# Reading the interface of a helical minibinder

The starting design is a 71-residue minibinder that rests its first and third helices against the regulator of nucleoside diphosphate kinase from Rubripirellula obstinata. All structures and binding effects described here are computed, and none has been measured in an experiment.

Target sequence: MLPDIITMNSTIELIDLDRDESETLTLVYPDEASSAEGKLSILSPLGSELLGRRVGESVTLHLLQRETRKRVQKVAFQPERVGAFNL

Starting design: SRRALAALFGRILNRLFRFFRKKFPGSARVERAIAKYAKQFKEAVKKGEARKVFIQTLQGLAQLLEDLEAQ

Modelled complex:
Amino acid sequence: MLPDIITMNSTIELIDLDRDESETLTLVYPDEASSAEGKLSILSPLGSELLGRRVGESVTLHLLQRETRKRVQKVAFQPERVGAFNL
Amino acid sequence: SRRALAALFGRILNRLFRFFRKKFPGSARVERAIAKYAKQFKEAVKKGEARKVFIQTLQGLAQLLEDLEAQ
């Protein structure tokens, strides 16, 4: 088990380092994505940068001629989605 | 470890390949993309480049999905 490593179905708290704002997202496959539920697709620019990162690491996104820096503050596993690890 | 992470990336790619096959059944474009990306990833693991090629593959799959959904 990789307890502080981001994997599929991890719930992740990110802090935007430029605005000092936090957000909570769950990393999912594309067919499960939902912005209303905070479910971020692995195929999105942010999602693809998060996989395999761990608490304390930062990622940089370049979107619309802007640089956005985020730090992984927490990683948690959601037990009700255990079946998704049997891929 | 590096082996565990590469194995994780491989499992994720295989699940994504199944997603594409189910969403676009019978697509020759999907099958060609899967064959190409699977081969590239296997070679990347051997060269110790699994993370880099995994990210590149996700970008390619994201573009493929956009293209296919636009049809």
């Amino acid at each position: 088990m990789l307890p502080d490593i981001i994997t599929m179905n991890s719930t992740i708290e990110l802090i935007d380092l430029d605005r000092d704002e936090s957000e909570t997202l769950t990393l999912v496959y594309p067919d499960e994505a939902s912005s209303a539920e905070g479910k971020l697709s692995i195929l999105s620019p942010l999602g693809s940068e998060l996989l395999g990162r761990r608490v304390g690491e930062s990622v940089t996104l370049h979107l619309l001629q802007r640089e956005t820096r985020k730090r992984v503050q927490k990683v948690a596993f959601q037990p009700e989605r255990v079946g998704a690890f049997n891929l | 470890s590096r082996r565990a992470l590469a194995a994780l990336f491989g499992r994720i790619l295989n699940r994504l390949f199944r997603f594409f096959r189910k969403k676009f059944p019978g697509s020759a474009r999907v099958e060609r993309a899967i064959a190409k990306y699977a081969k590239q990833f296997k070679e990347a693991v051997k060269k110790g480049e699994a993370r880099k090629v995994f990210i590149q593959t996700l970008q390619g799959l994201a573009q493929l999905l956009e293209d296919l959904e636009a049809q």

The target site consists mostly of loops. From binder helix 1, Phe9 and Ile12 meet target Leu51, and Ile12 also reaches target Met8. Binder Leu16, Phe19 and Phe20 cover a patch formed by target Tyr29, Pro30, Asp31, Ile42 and Leu43. Binder Arg15 lies against target Tyr29 and forms a salt bridge with Asp31.

From helix 3, Phe54 contacts target Leu51, Leu58 sits against target Ile42, Leu43 and Ser48, and Ala62 meets target Leu43. Binder Arg51 is close to another positive charge, target Arg53.

Each design below is built on the best one so far, called the template, and compared with it.

## Helix 2 and the contact with target Leu43

The first design changes Ala35 to Lys, and its predicted engagement of the target is comparable to the template's. Position 35 lies on helix 2, where neither side chain keeps a steady contact with the target. The added length and charge apparently have nothing to act on, and Ala35 stays.

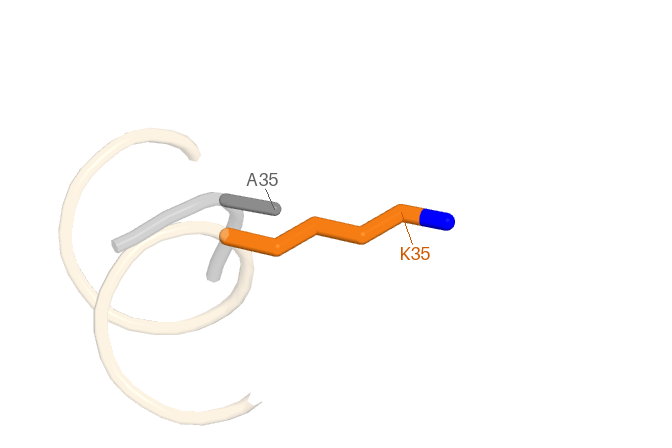
Ala35 to Lys, with the old side chain in gray and the new in orange; target residues, blue in these close-ups, are too distant to appear here. Throughout, dashed lines are the polar contacts of just the one model drawn; only those that persist from model to model count as bonds in the text.

Ala62 to Tyr, placed in the template, leaves modeled binding where it was. Both the methyl group and the aromatic ring rest on target Leu43. This part of helix 3 seems to have room for bulk, but the ring finds no new partner and is not carried forward.

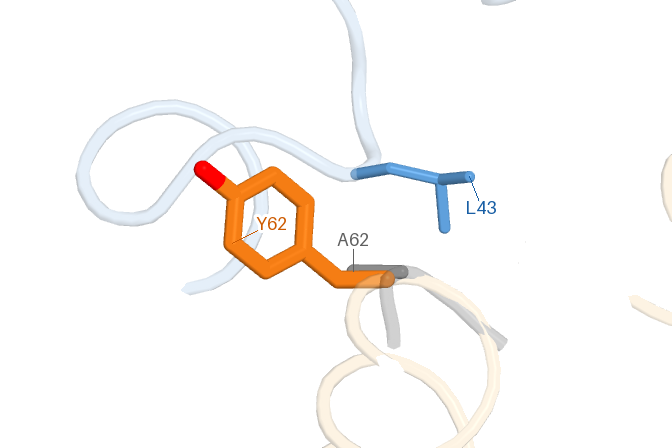
Ala62 to Tyr beside target Leu43.

## Target Asp31 and the surface under helix 3

With Arg15 changed to Lys, the complex is predicted to weaken. Lysine preserves this helix 1 position's contact with target Tyr29 but loses the salt bridge to Asp31. Since both side chains are positive, the difference probably lies in arginine's longer reach and broad guanidinium group. The template keeps Arg15.

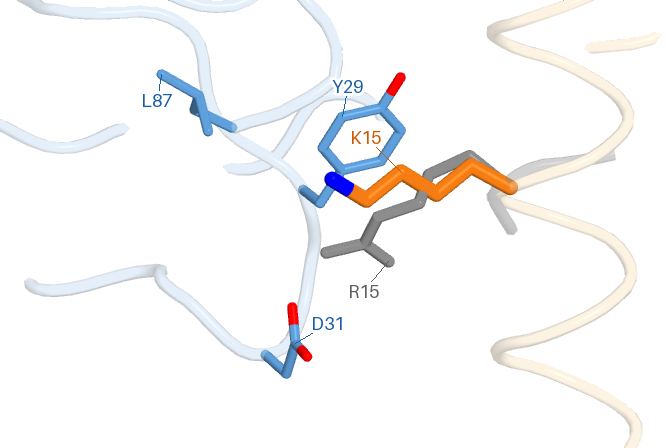
Arg15 to Lys with target Tyr29, Asp31 and Leu87.

For Phe54 to Met together with Leu58 to His, both on helix 3, the computed outcome is a loss of engagement. Methionine only grazes target Leu51, where the ring makes full contact. Histidine stays against target Ile42 and Ser48, trades Leu43 for Leu51 and hydrogen-bonds to the Ile42 backbone. The binder also shifts, taking its Phe9 off target Leu51. The new hydrogen bond seems not to repay the disturbed nonpolar packing, though neither replacement can be blamed alone. Both are dropped.

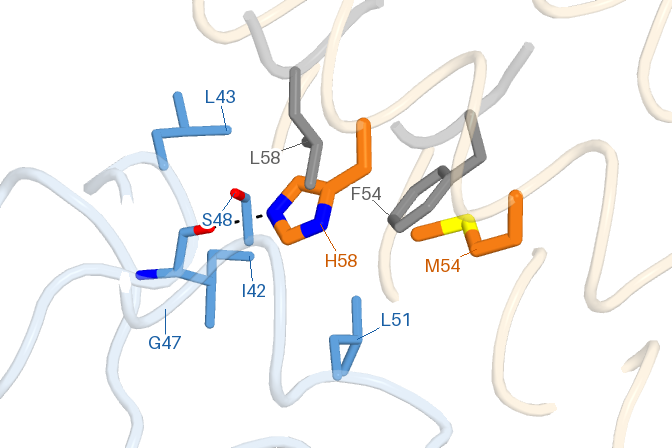
Phe54 to Met and Leu58 to His among target Ile42, Leu43, Gly47, Ser48 and Leu51.

As a variant of the template, Ala62 to Asn is expected to bind equally well. Asparagine touches target Leu43, just as alanine and tyrosine do. When small, aromatic and polar residues perform alike, the position is probably permissive. Ala62 remains.

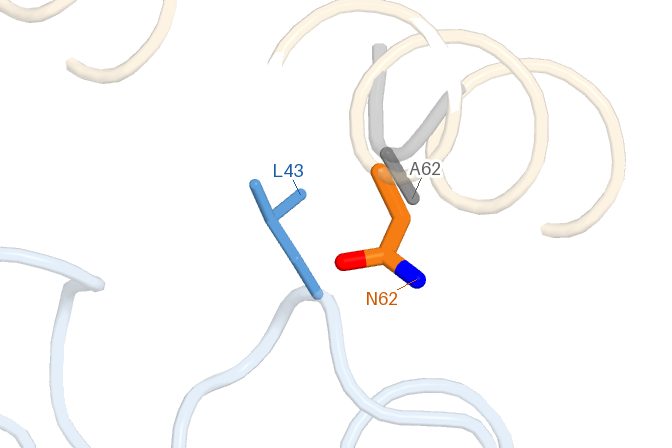
Ala62 to Asn beside target Leu43.

## Helix 1 near target Thr7, Met8 and Tyr29

Introducing Leu8 to Asp improves predicted binding. The leucine only brushes target Thr7, and the aspartate has no lasting target contact, so the contacts do not explain the gain. One possibility is that an acidic residue suits this arginine-rich helix better than a little-used hydrophobic one. This design becomes the template.

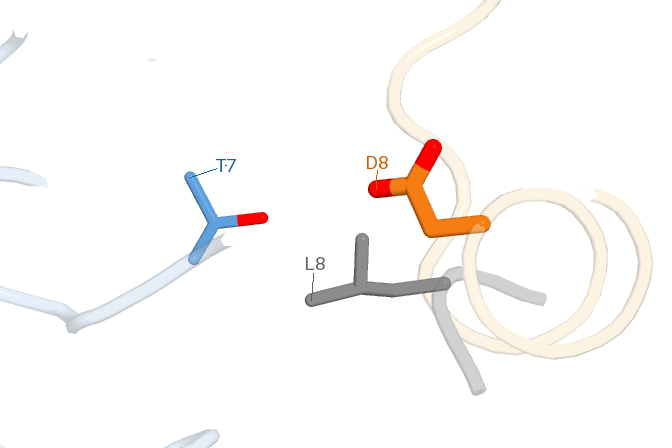
Leu8 to Asp near target Thr7.

The next design changes Ile12 to Thr, and modeled engagement is reduced relative to the template. Isoleucine here spans target Met8, Tyr29 and Leu51, whereas the smaller, more polar threonine holds only Met8. The binder moves: its Leu5 and Phe9 gain target Ile5 and Gly52, its Leu58 leaves target Ile42 and Ser48, and its Arg51 nears the like charge of target Arg54. In this setting, threonine seems unable to keep the binder seated as before. Ile12 stays in the template.

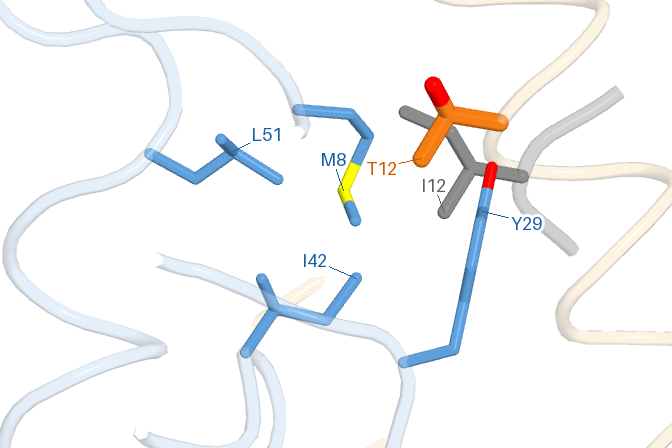
Ile12 to Thr with target Met8, Tyr29, Ile42 and Leu51.

Placing Arg11 to Lys in the template leaves predicted binding essentially unmoved. Arginine makes only glancing contact with target Tyr29, and lysine makes none that persists. Unlike the same exchange at position 15, this one has no salt bridge with the target to lose, which may be why it is tolerated. It is not adopted.

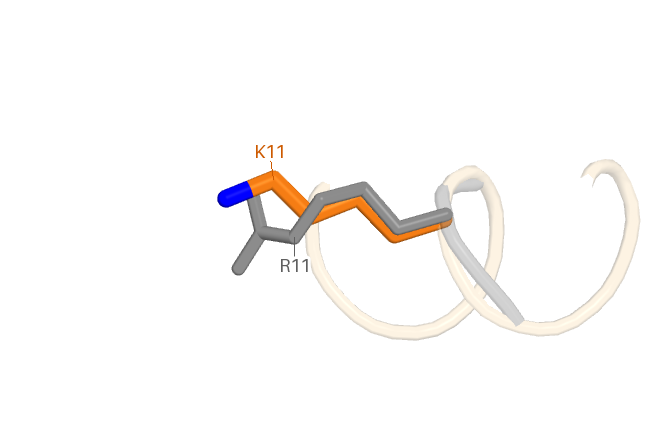
Arg11 to Lys, with no target residue near enough to be drawn.

## Around target Ile42, Leu43 and Ser48

Owing to the pair Arg15 to Lys and Leu58 to Glu, the modeled complex weakens greatly. Lys15 again keeps target Tyr29 and gives up the bridge to Asp31. Glu58 touches target Ile42 and Ser48, as leucine does in this template, but brings a charge to a largely nonpolar surface. Stripping water from that carboxylate may add to the cost of Lys15, although Glu58 is not tested alone. Neither replacement is kept.

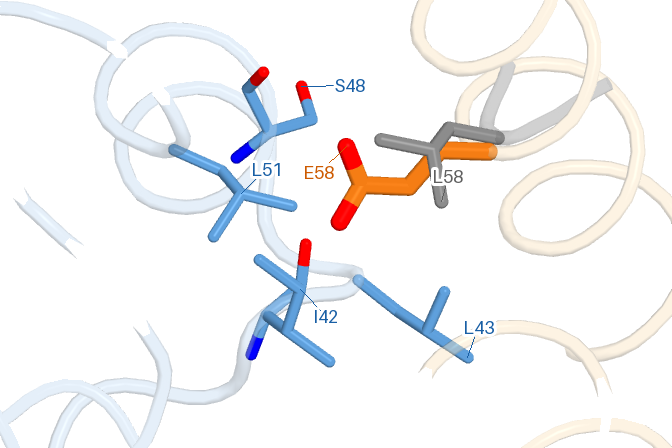
Leu58 to Glu with target Ile42, Leu43, Ser48 and Leu51.

For Leu58 to Ala, the predicted outcome is an improvement in engagement. Alanine contacts target Leu43 in place of Ile42 and Ser48, and its neighbors on helix 3 gain partners. Binder Phe54 reaches target Ile42, binder Ile55 meets target Glu49, and binder Arg51 hydrogen-bonds to the backbone of target Leu51. A small side chain plausibly lets the helix settle more snugly, which shows why it pays to look beyond the replaced residue. Ala58 joins Asp8 in the template.

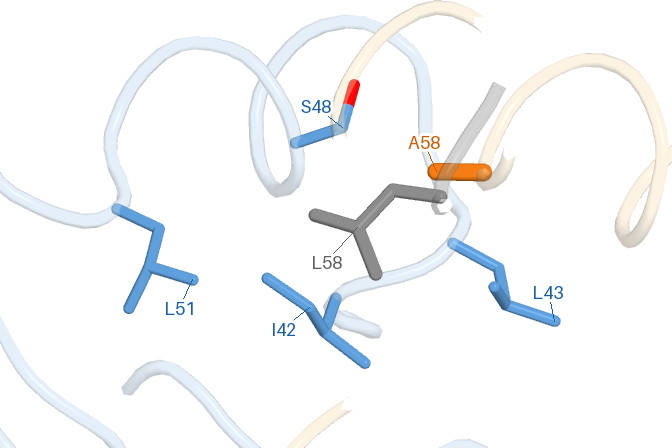
Leu58 to Ala with target Ile42, Leu43, Ser48 and Leu51.

The design changing Leu61 to Phe is computed to be about as effective a binder as the template. Either helix 3 side chain lies against target Leu43, while binder Leu16 loses its contact with target Ile42 in the variant. The larger ring appears to offer no net advantage, so Leu61 stays.

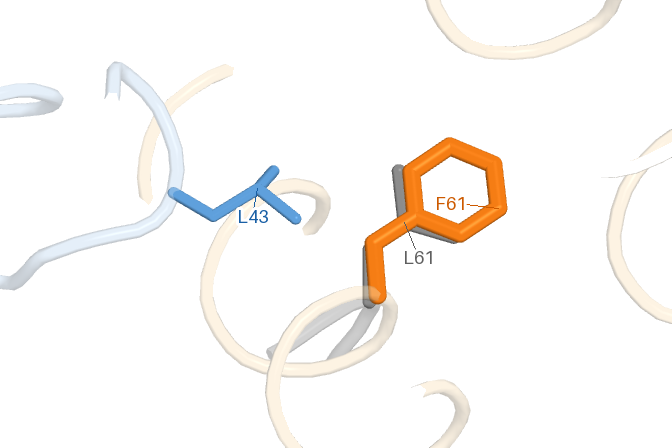
Leu61 to Phe beside target Leu43.

## Around target Leu51 and Gly52

When introduced together, Phe54 to Leu and Leu65 to Gln impair predicted binding. Leu54 retains target Leu51 but no longer reaches Ile42. Farther along helix 3, position 65 only skims target Leu43 with either residue. Binder Leu16, Ile55 and Leu61 also lose target Ile42, Glu49 and Leu43, respectively. The contacts suggest that the missing ring matters, but the pair does not isolate it. The template is unchanged.

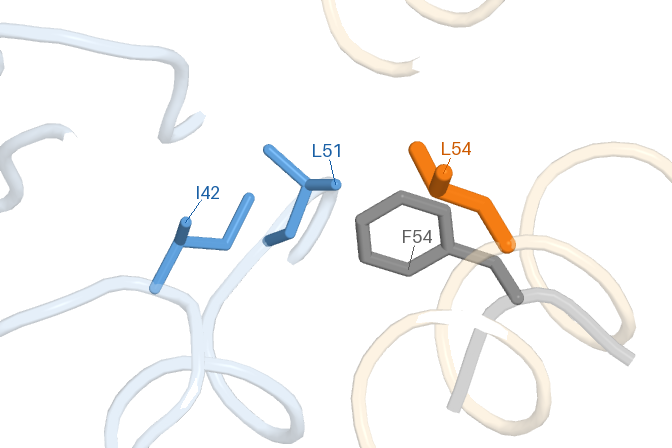
Phe54 to Leu with target Ile42 and Leu51.

Combining Arg15 to Trp with Arg51 to Gln reduces modeled engagement relative to the template. Tryptophan spreads over target Tyr29, Pro30 and Asp31 but cannot form arginine's salt bridge. Glutamine removes the like-charge pairing with target Arg53 and keeps the hydrogen bond to the Leu51 backbone, yet loses both the bond to Gly52 and the packing against Arg53. Binder Leu16, Phe19 and Leu61 shed contacts too. Any relief of repulsion seems outweighed by these losses, and both arginines stay.

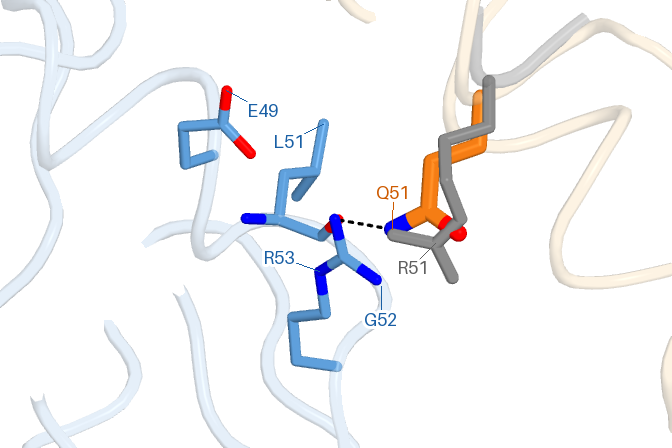
Arg51 to Gln with target Glu49, Leu51, Gly52 and Arg53.

Phe9 to Lys and Ile12 to Thr, placed together in the template, shift predicted binding favorably. Where the phenyl ring presses on target Leu51, Lys9 only lightly touches Leu51 and Gly52. Thr12 now keeps isoleucine's contacts with target Met8, Tyr29 and Leu51, and binder Phe54 adds target Ser48.

Threonine alone fares worse in an earlier template, so context evidently matters. Removing the neighboring ring may let it fit, but Ala58 has also arrived since then, and Lys9 is never tested separately. Both helix 1 replacements enter the template.

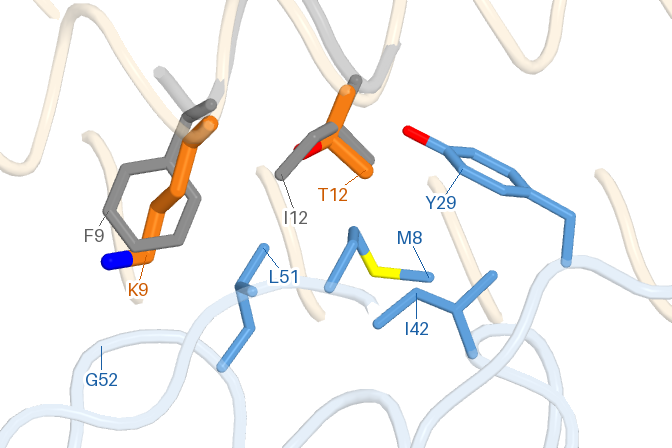
Phe9 to Lys and Ile12 to Thr among target Met8, Tyr29, Ile42, Leu51 and Gly52.

## The target helices at Pro30 and Ser48

With Phe19 changed to Trp and Ile55 to Met, the complex is expected to weaken. On helix 1, tryptophan covers target Pro30 and Asp31 as phenylalanine does. On helix 3, methionine keeps target Glu49 and adds Ser48. Binder Leu5 gains target Gly52, while binder Thr12 loses target Tyr29. These mixed changes do not clearly explain the result, and neither replacement is retained.

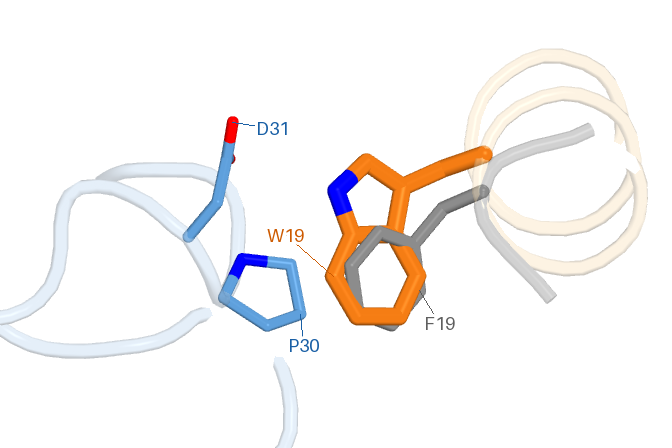
Phe19 to Trp over target Pro30 and Asp31.

The computed outcome of Ile55 to Asp is a large loss of engagement. Isoleucine rests against target Glu49, whereas aspartate sets a negative charge beside that carboxylate, making repulsion a likely cause. Binder Thr12 and Phe54 also lose target Tyr29 and Ser48. A new hydrogen bond from binder Lys9 to the target's Leu51 backbone and a contact from binder Ala62 to target Leu43 apparently cannot compensate. Ile55 stays.

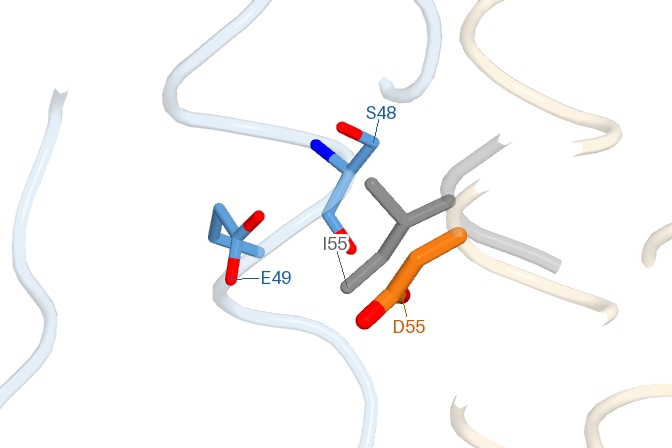
Ile55 to Asp with target Ser48 and Glu49.

As a variant of the template, Phe54 to Gln is predicted to be a far weaker binder. The ring spans target Ile42, Ser48 and Leu51, while glutamine scarcely reaches Leu51. The binder changes position: its Thr12 and Arg51 lose their holds on target Leu51, and its Phe19 leaves target Asp31. New polar links appear, a hydrogen bond from Thr12 to target Tyr29 and salt bridges from Arg15 to target Asp31 and Glu32, but they seem a poor substitute for an aromatic anchor. The template keeps Phe54.

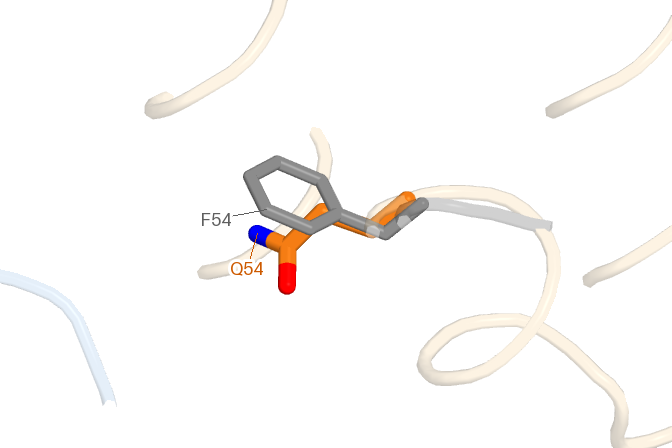
Phe54 to Gln, with the old binder laid onto the new pose and no target residue near enough to be drawn.

## What this target wants from a binder

The best design overall carries Leu8 to Asp, Phe9 to Lys, Ile12 to Thr and Leu58 to Ala. Its predicted binding is far better than the starting design's, and its interface is modeled with confidence.

Final design: SRRALAADKGRTLNRLFRFFRKKFPGSARVERAIAKYAKQFKEAVKKGEARKVFIQTAQGLAQLLEDLEAQ

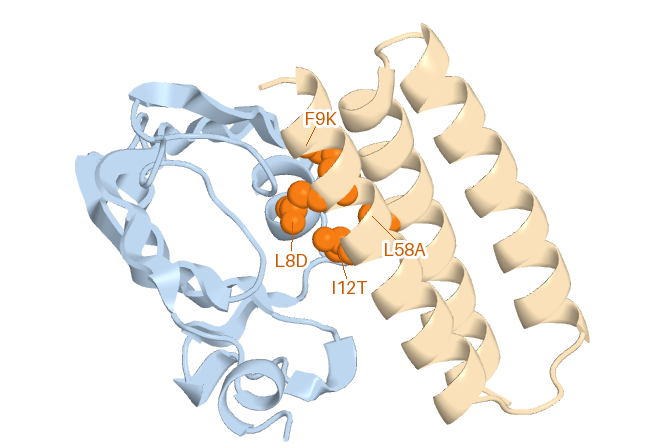
The whole final complex, with the target in pale blue, the binder in pale orange and the side chains that differ from the start as orange spheres.

The predictions favor a mostly nonpolar face over target Ile42, Leu43 and Leu51. On binder helix 3, that means an aromatic Phe54, a small Ala58 and a hydrophobic Ile55 beside target Glu49, with leucine or phenylalanine at 61. Binder Arg51 adds hydrogen bonds to the target backbone despite the nearby positive charge.

On helix 1, Leu16, Phe19 and Phe20 cover the patch around target Pro30 and Leu43, and Leu5 meets target Ile5, though none is varied alone. Arginine is favored over lysine at 15. Its salt bridge may explain that preference in earlier templates, but the final model retains only its contact with target Tyr29. Aspartate is favored over leucine at 8, and Thr12 is favored together with Lys9 in a template carrying Ala58. Binder positions 11, 35 and 62 are indifferent to the replacements tried.

The predictions argue most directly against glutamine at binder position 54 and an acidic residue at 55. Paired replacements give less certain warnings against other nonaromatic residues at 54, histidine or glutamate at 58, and Trp19 combined with Met55. Across these models, new polar contacts do not make up for losing the close fit of helix 3 against the target.